The target is an NAD-dependent epimerase/dehydratase domain-containing protein: MKKVFVTGGAGFIGSHIVDHLAEKGARVTVYDNFSAGKNIFLKSALATRRVKIVKGDVLNLKRMTAAMRGHDAVFHFAANADVRGGTKDTRVDLEQNTIATHRVLEAMRAARAKKLVFASSAVVYGEPQRFPTPEEYAGIQTSVYGASKLAGEAMIQAYGNYFGIRSWSFRFVSWIGERYTHGVVYDFVKKLRKNGKVLPVLGDGRQRKSYLYVKDGVEGIFRAITRGRGLSQIYNLGHRESMGVDRLARIVASEMDLHGVRIRHSGGVRGWVGDSPVVRLSTRRMSALGWSAQTKIEVGIRRTVRYLMETPEALAR

The starting design is a 66-residue minibinder: MTDEEFAESMALIAIKKRYNVASFRAEMLGKNEGNGRAPTPEALERLARAIERVRELVAQYQERFG

This is the structural model for those sequences.
Amino acid sequence: MKKVFVTGGAGFIGSHIVDHLAEKGARVTVYDNFSAGKNIFLKSALATRRVKIVKGDVLNLKRMTAAMRGHDAVFHFAANADVRGGTKDTRVDLEQNTIATHRVLEAMRAARAKKLVFASSAVVYGEPQRFPTPEEYAGIQTSVYGASKLAGEAMIQAYGNYFGIRSWSFRFVSWIGERYTHGVVYDFVKKLRKNGKVLPVLGDGRQRKSYLYVKDGVEGIFRAITRGRGLSQIYNLGHRESMGVDRLARIVASEMDLHGVRIRHSGGVRGWVGDSPVVRLSTRRMSALGWSAQTKIEVGIRRTVRYLMETPEALAR
Amino acid sequence: MTDEEFAESMALIAIKKRYNVASFRAEMLGKNEGNGRAPTPEALERLARAIERVRELVAQYQERFG
Repeated sequence: MKKVFVTGGAGFIGSHIVDHLAEKGARVTVYDNFSAGKNIFLKSALATRRVKIVKGDVLNLKRMTAAMRGHDAVFHFAANADVRGGTKDTRVDLEQNTIATHRVLEAMRAARAKKLVFASSAVVYGEPQRFPTPEEYAGIQTSVYGASKLAGEAMIQAYGNYFGIRSWSFRFVSWIGERYTHGVVYDFVKKLRKNGKVLPVLGDGRQRKSYLYVKDGVEGIFRAITRGRGLSQIYNLGHRESMGVDRLARIVASEMDLHGVRIRHSGGVRGWVGDSPVVRLSTRRMSALGWSAQTKIEVGIRRTVRYLMETPEALAR
Repeated sequence: MTDEEFAESMALIAIKKRYNVASFRAEMLGKNEGNGRAPTPEALERLARAIERVRELVAQYQERFG
């Protein structure tokens, strides 16, 4: 991997991928429309002189193909960030996740790039009935976001069979850590900054999810690229443990030096209609490659809160 | 950028981050203790420590970059 093309490379996860690639001596093209990406996330990577930025949309096939020429591999991390928005506008996930993935695959064919790393999601399982949930589990979709990511995975598999594009698709849990831009930790920090005495929490408080520290996630991705075998590979990428939402809220408040915060639940089994209240993935495929998340969930959450306190402009959205 | 310029930039970033955290905590403690209730002795001690931390970081900044 001498020359690597990264869609969404100015985002949270994408910018850590770019850092890793540049540190390993790759030349990197960041392709980002900056809808959620930030130039400040690329400061260290740009200092290597191995990284260039092309501002563009993944739906613009012509511009993306031109920028992708001469690249060995593609990391496709551009996606719609708002998982809950699909109840208001059902086209956004179709366009930004499914059609965009097709555009990336077509650009790869034209540019003769043969390796694809795809940011999929545990949301493709819907609300599973089996825990820990293995990659073989056929999920009934509960959101347009999950459907759109699963459709992307299927398209990648077909292109592998047709055109020999080798792929690694990672079904992510919630990622946490430095450069965190949105999610439950962000929401709790904002709410507690506004009212440090009462924290509204959606759902009934029984929600329980896996959280993965960003540097463990990056380690896992590159472990699978190095040691994984097969044309179209699928990996759950998460912490083998999970954490309840109320405990997560208490850790956030504790790191903010707030005490006696009262949690107020909105009620119901789930936080929103497409939510999966429990996320606990089997990590067996990644463990077979010698990888496991090394950072305890609590530690990752505390680092995330500290990042947000260090970077007040991150909270200004 | 020279190695010295890079090291100075990193040192400045580090001090700003520590200041931002201390300032954030002092803000939170001030908001939660001053509105409508007398603060507890423990709350006053926490606020005093947060303010002292901000003073320490200003002094470090002035020593290094002033």

The binder's first helix lies across a site with a nonpolar patch formed by target Met256, Met309 and Leu315. Around it are target Arg193 and Lys197, the stretch from Glu255 to Gly260, and Glu310 and Pro312, with Lys43 and Arg49 toward one end.

Nothing here is measured in a lab: the structures are predicted, and each effect is judged by the model's interface score. Each round alters the incumbent, the best design so far.

## Round 1: Arg25Met

Binder Arg25, in the first helix, forms a salt bridge with target Glu255, hydrogen-bonds to its backbone and rests against Asp257, close to the like charge of Arg306. With methionine here, predicted affinity decreases sharply.

The model cannot place the variant reliably, so its contacts are unknown. Arginine's polar bonds probably outweigh any repulsion from target Arg306.

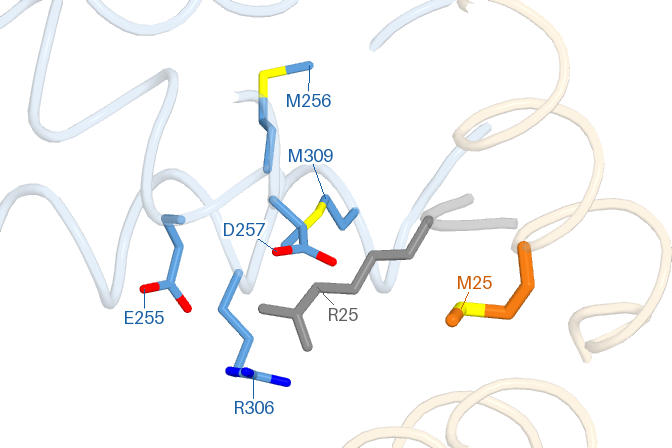
Arg25Met near target Glu255, Asp257 and Arg306, with the old side chain gray, the new one orange and target residues blue. Only one of the repeated predictions is pictured each time, with dashes for its possible hydrogen bonds; the text follows the consensus of the predictions, so the two can differ.

## Round 2: Phe24Leu

The neighboring binder Phe24 nestles among target Arg193, Met256, Met309 and Leu315. The leucine variant is predicted to bind far worse.

Again no dependable pose emerges. Leucine is also hydrophobic, which suggests that this patch needs the size or flat shape of the ring.

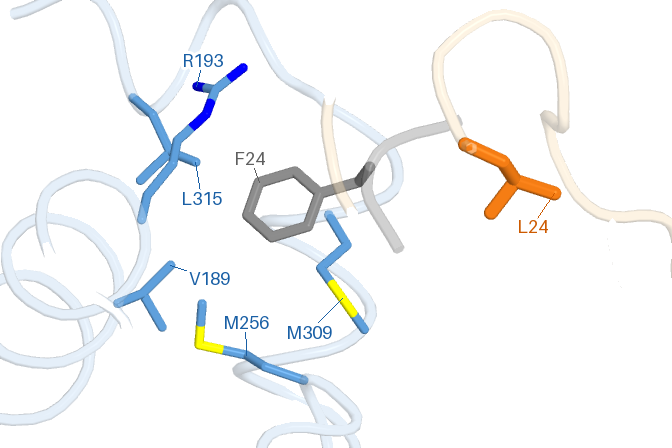
Phe24Leu with target Arg193, Met256, Met309 and Leu315.

## Round 3: Arg46Tyr

In the binder's second helix, Arg46 leans on target His259. The predicted effect of tyrosine is strongly negative.

The variant's placement is too uncertain to interpret. One possibility is that a long, positive side chain suits the nearby acidic target residues better than a rigid, neutral ring.

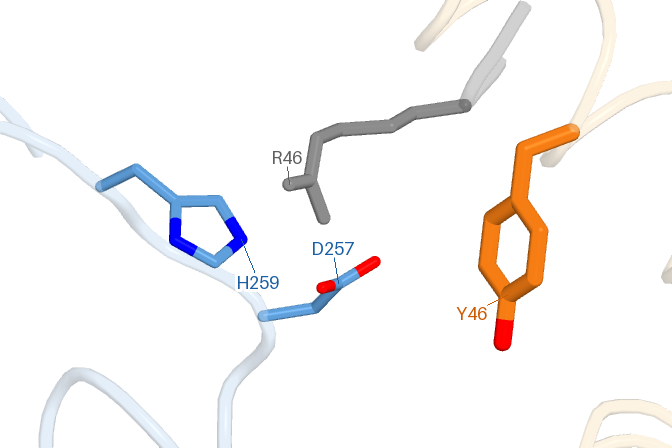
Arg46Tyr beside target Asp257 and His259.

## Round 4: Ile13Asp

Binder Ile13, in the first helix, only grazes target Lys43. Aspartate is predicted to be beneficial, and the variant becomes the incumbent.

Asp13 forms a salt bridge with that lysine. Binder Phe6 also gains contact with it, and binder Arg25 adds a salt bridge to target Asp257. Giving the lysine a charged partner probably helps seat the helix.

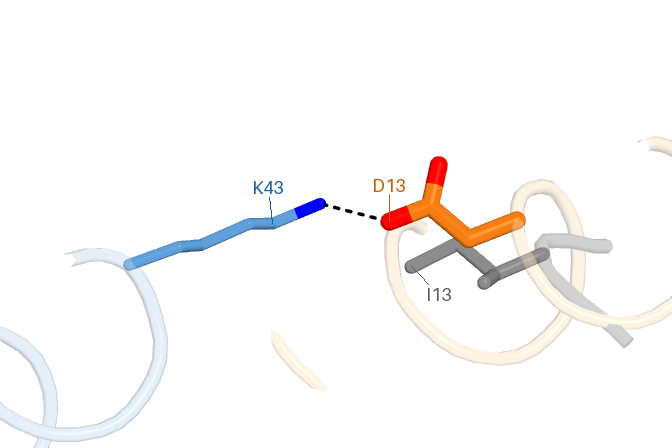
Ile13Asp next to target Lys43.

## Round 5: Asn20Trp

Binder Asn20, midway along the first helix, hydrogen-bonds to the backbone of target Glu310 and touches both Glu310 and Pro312. The tryptophan variant is inferior by the score.

The ring touches the same residues but lacks the hydrogen bond, and the contacts just gained by binder Phe6 and Arg25 disappear. Extra bulk seems a poor substitute for a well-placed amide.

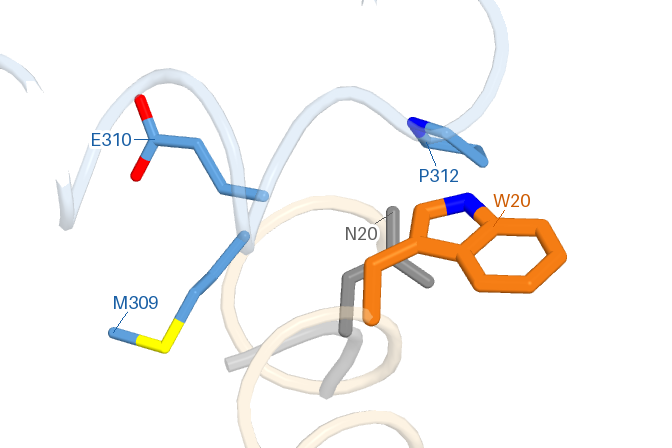
Asn20Trp with target Met309, Glu310 and Pro312.

## Round 6: Ala38Pro

Binder Ala38 lies in the loop between the helices and has no stable contact with the target. With proline, predicted affinity increases greatly, so the incumbent now carries Ile13Asp + Ala38Pro.

Pro38 has no lasting contact either. However, binder Val21 now reaches target Arg306, while binder Asn32 hydrogen-bonds to the backbone of target Asp257 and meets His259. Proline restricts backbone rotation, so it may hold the loop in a shape that presents other residues well.

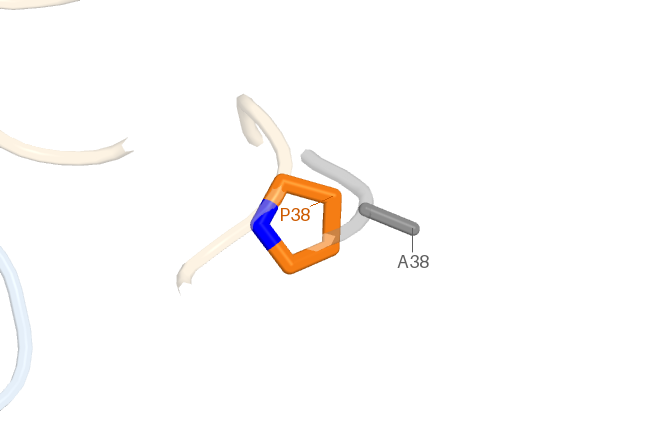
Ala38Pro, with no target residue near enough to draw.

## Round 7: Asn35Ala

At the end of the binder's first helix, Asn35 lies against target Lys197. The change to alanine is predicted to be highly deleterious.

Ala35 still touches the lysine, so the local contact does not explain the result. Elsewhere, binder Met10 and Glu27 lose packing, and Asn32 loses its bond to target Asp257. Asparagine often stabilizes helix ends and turns, and may do so here.

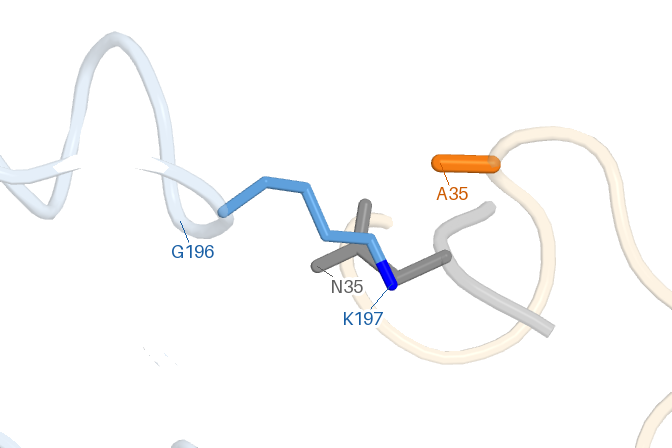
Asn35Ala beside target Gly196 and Lys197.

## Round 8: Phe6Val

Early in the first helix, binder Phe6 covers target Lys43, Ser44 and Ala47. With valine, the design is predicted to bind much worse.

Val6 makes no persistent contact, and the salt bridge between binder Asp3 and target Arg49 is among the other losses. Valine is probably too short to anchor this end of the helix.

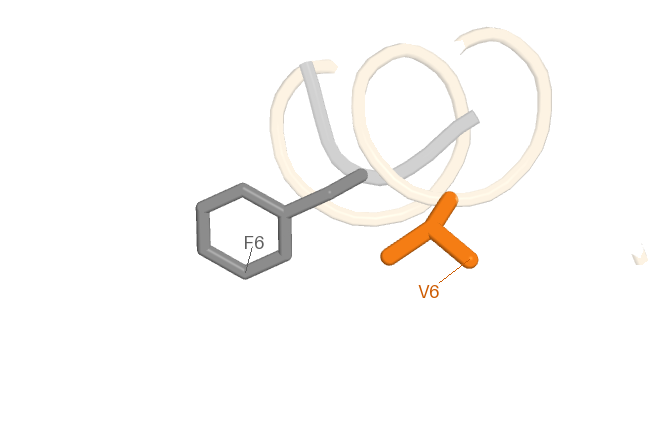
Phe6Val, with no target residue close enough to show.

## Round 9: Ala43Arg

Binder Ala43, in the second helix, sits against target Asp257. Arginine here has a large negative predicted effect.

Instead of pairing with the aspartate, Arg43 ends up near the positive target Lys197, and binder Arg25 loses its salt bridges to target Glu255 and Asp257. Crowding and charge repulsion may both contribute. A nearby opposite charge does not guarantee a salt bridge.

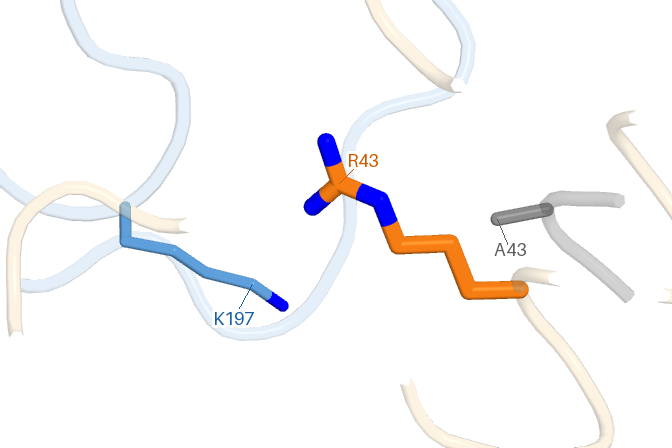
Ala43Arg near target Lys197.

## Round 10: Arg37Met

From the binder's loop, Arg37 touches target Gly260. The methionine variant is far inferior by the score.

Met37 finds no steady partner, and binder Asn32 no longer bonds to the backbone of target Asp257. Arginine's reach or polarity may help position the loop.

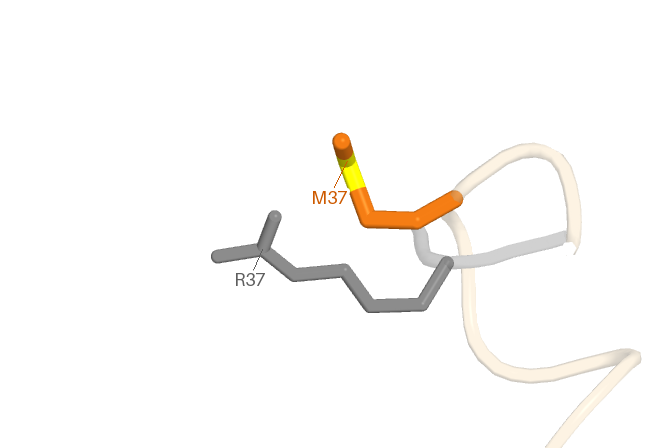
Arg37Met, with no target residue within drawing range.

## Round 11: Asn32Thr

Late in the first helix, binder Asn32 hydrogen-bonds to the backbone of target Asp257 and His259 and lies against Leu258 and His259. Predicted affinity decreases steeply with threonine.

Thr32 instead touches target Gly196 and makes a backbone hydrogen bond to Lys197, as Asn32 does in the starting design. Its shorter, branched side chain apparently cannot reproduce the amide's bonds.

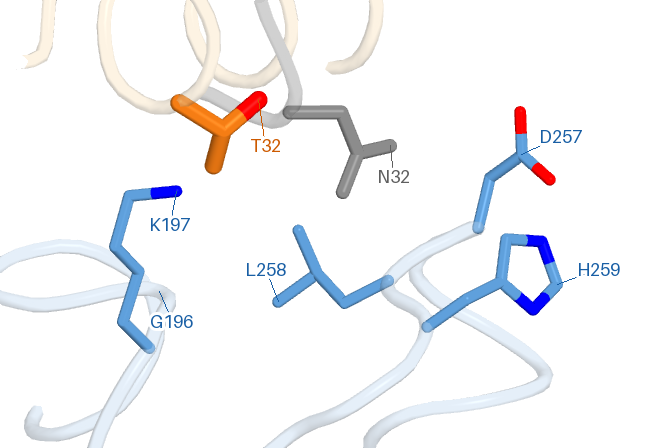
Asn32Thr among target Gly196, Lys197, Asp257, Leu258 and His259.

## Round 12: Met10Tyr

Binder Met10, one helical turn from Phe6, rests on target Lys43. Tyrosine is predicted to be strongly deleterious.

Tyr10 holds no stable contact, and the binder shifts. Its Asp3 parts from target Arg49, and its Phe6 from target Lys43 and Ser44. The bulky ring may not fit where a flexible chain does.

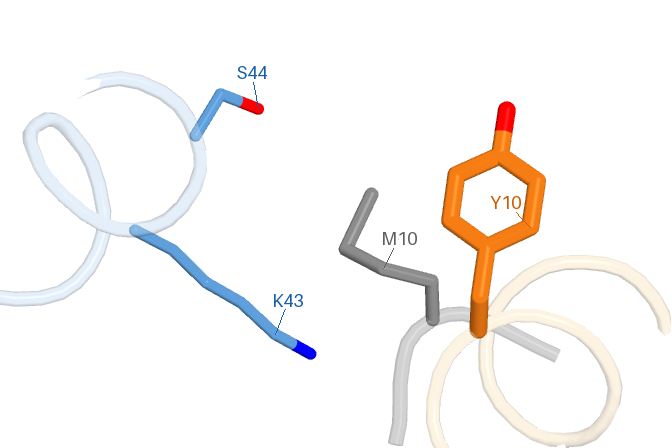
Met10Tyr with target Lys43 and Ser44.

## Round 13: Met10Glu

The same binder methionine, lying against target Lys43, now becomes glutamate. This change is predicted to be about neutral, and the incumbent keeps Met10.

Glu10 forms a salt bridge with the lysine, but binder Val21 loses contact with target Arg306, and binder Arg46 loses a hydrogen bond to the backbone of target Ser254. These effects may cancel, or the bridge may add little because binder Asp13 already offers the lysine a partner.

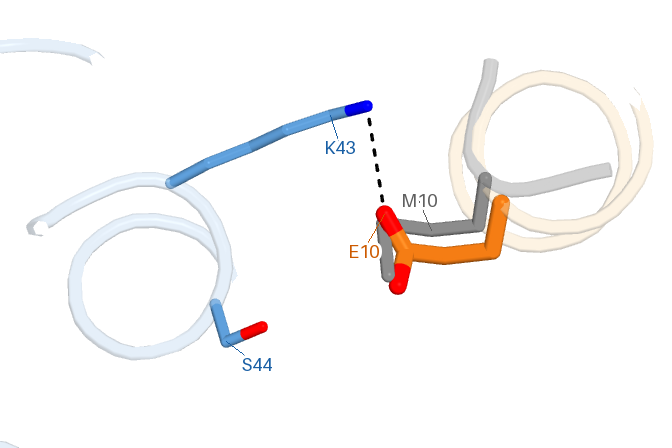
Met10Glu with target Lys43 and Ser44.

## Round 14: Lys31Asp

Binder Lys31, in the first helix, runs along target Arg193 and hydrogen-bonds to its backbone. The aspartate variant is predicted to bind worse.

Asp31 only brushes target Arg193 and Gly196, and binder Asn32 loses its packing against target His259. Length and a hydrogen-bond donor seem to matter more here than a charge opposite to the arginine's.

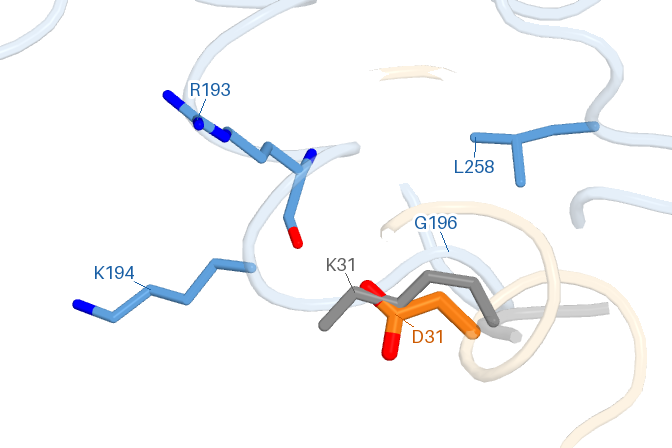
Lys31Asp near target Arg193, Lys194, Gly196 and Leu258.

## What the target wants

The best design overall is Ile13Asp + Ala38Pro, which has a confidently modelled interface and is predicted to bind far better than the start: MTDEEFAESMALDAIKKRYNVASFRAEMLGKNEGNGRPPTPEALERLARAIERVRELVAQYQERFG

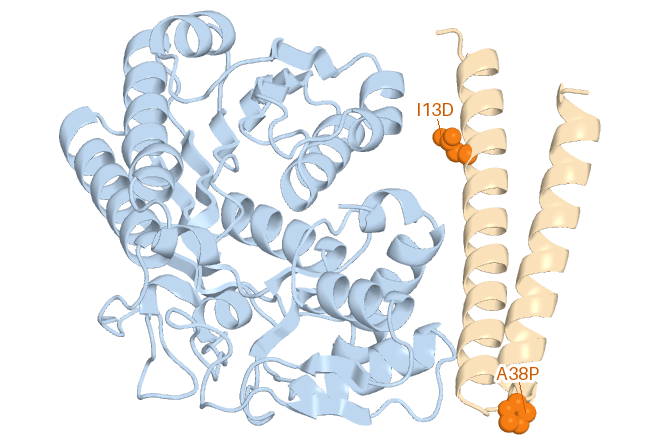
The final complex, with the target pale blue, the binder pale orange and the Asp13 and Pro38 side chains as orange spheres.

The predictions favor a first helix held at several points along its length. Near its beginning, they favor an aromatic ring at binder position 6, a flexible chain such as methionine or glutamate at 10, and an acid at 13, all gathered around target Lys43. In the middle, binder Phe24 covers the nonpolar patch, and Arg25 pairs with target Glu255 and Asp257. Binder Asn20, Lys31 and Asn32 supply hydrogen bonds to the target's backbone.

Around the binder's loop, the predictions favor Asn35, Arg37 and Pro38, probably in part for the shape they give it. In the second helix, they prefer a small residue at 43 and arginine at 46.

They disfavor shrinking the rings at 6 and 24, removing the positive charge at 25, 31, 37 or 46, giving up the amides at 20, 32 or 35, and adding bulk at 10, 20 or 43.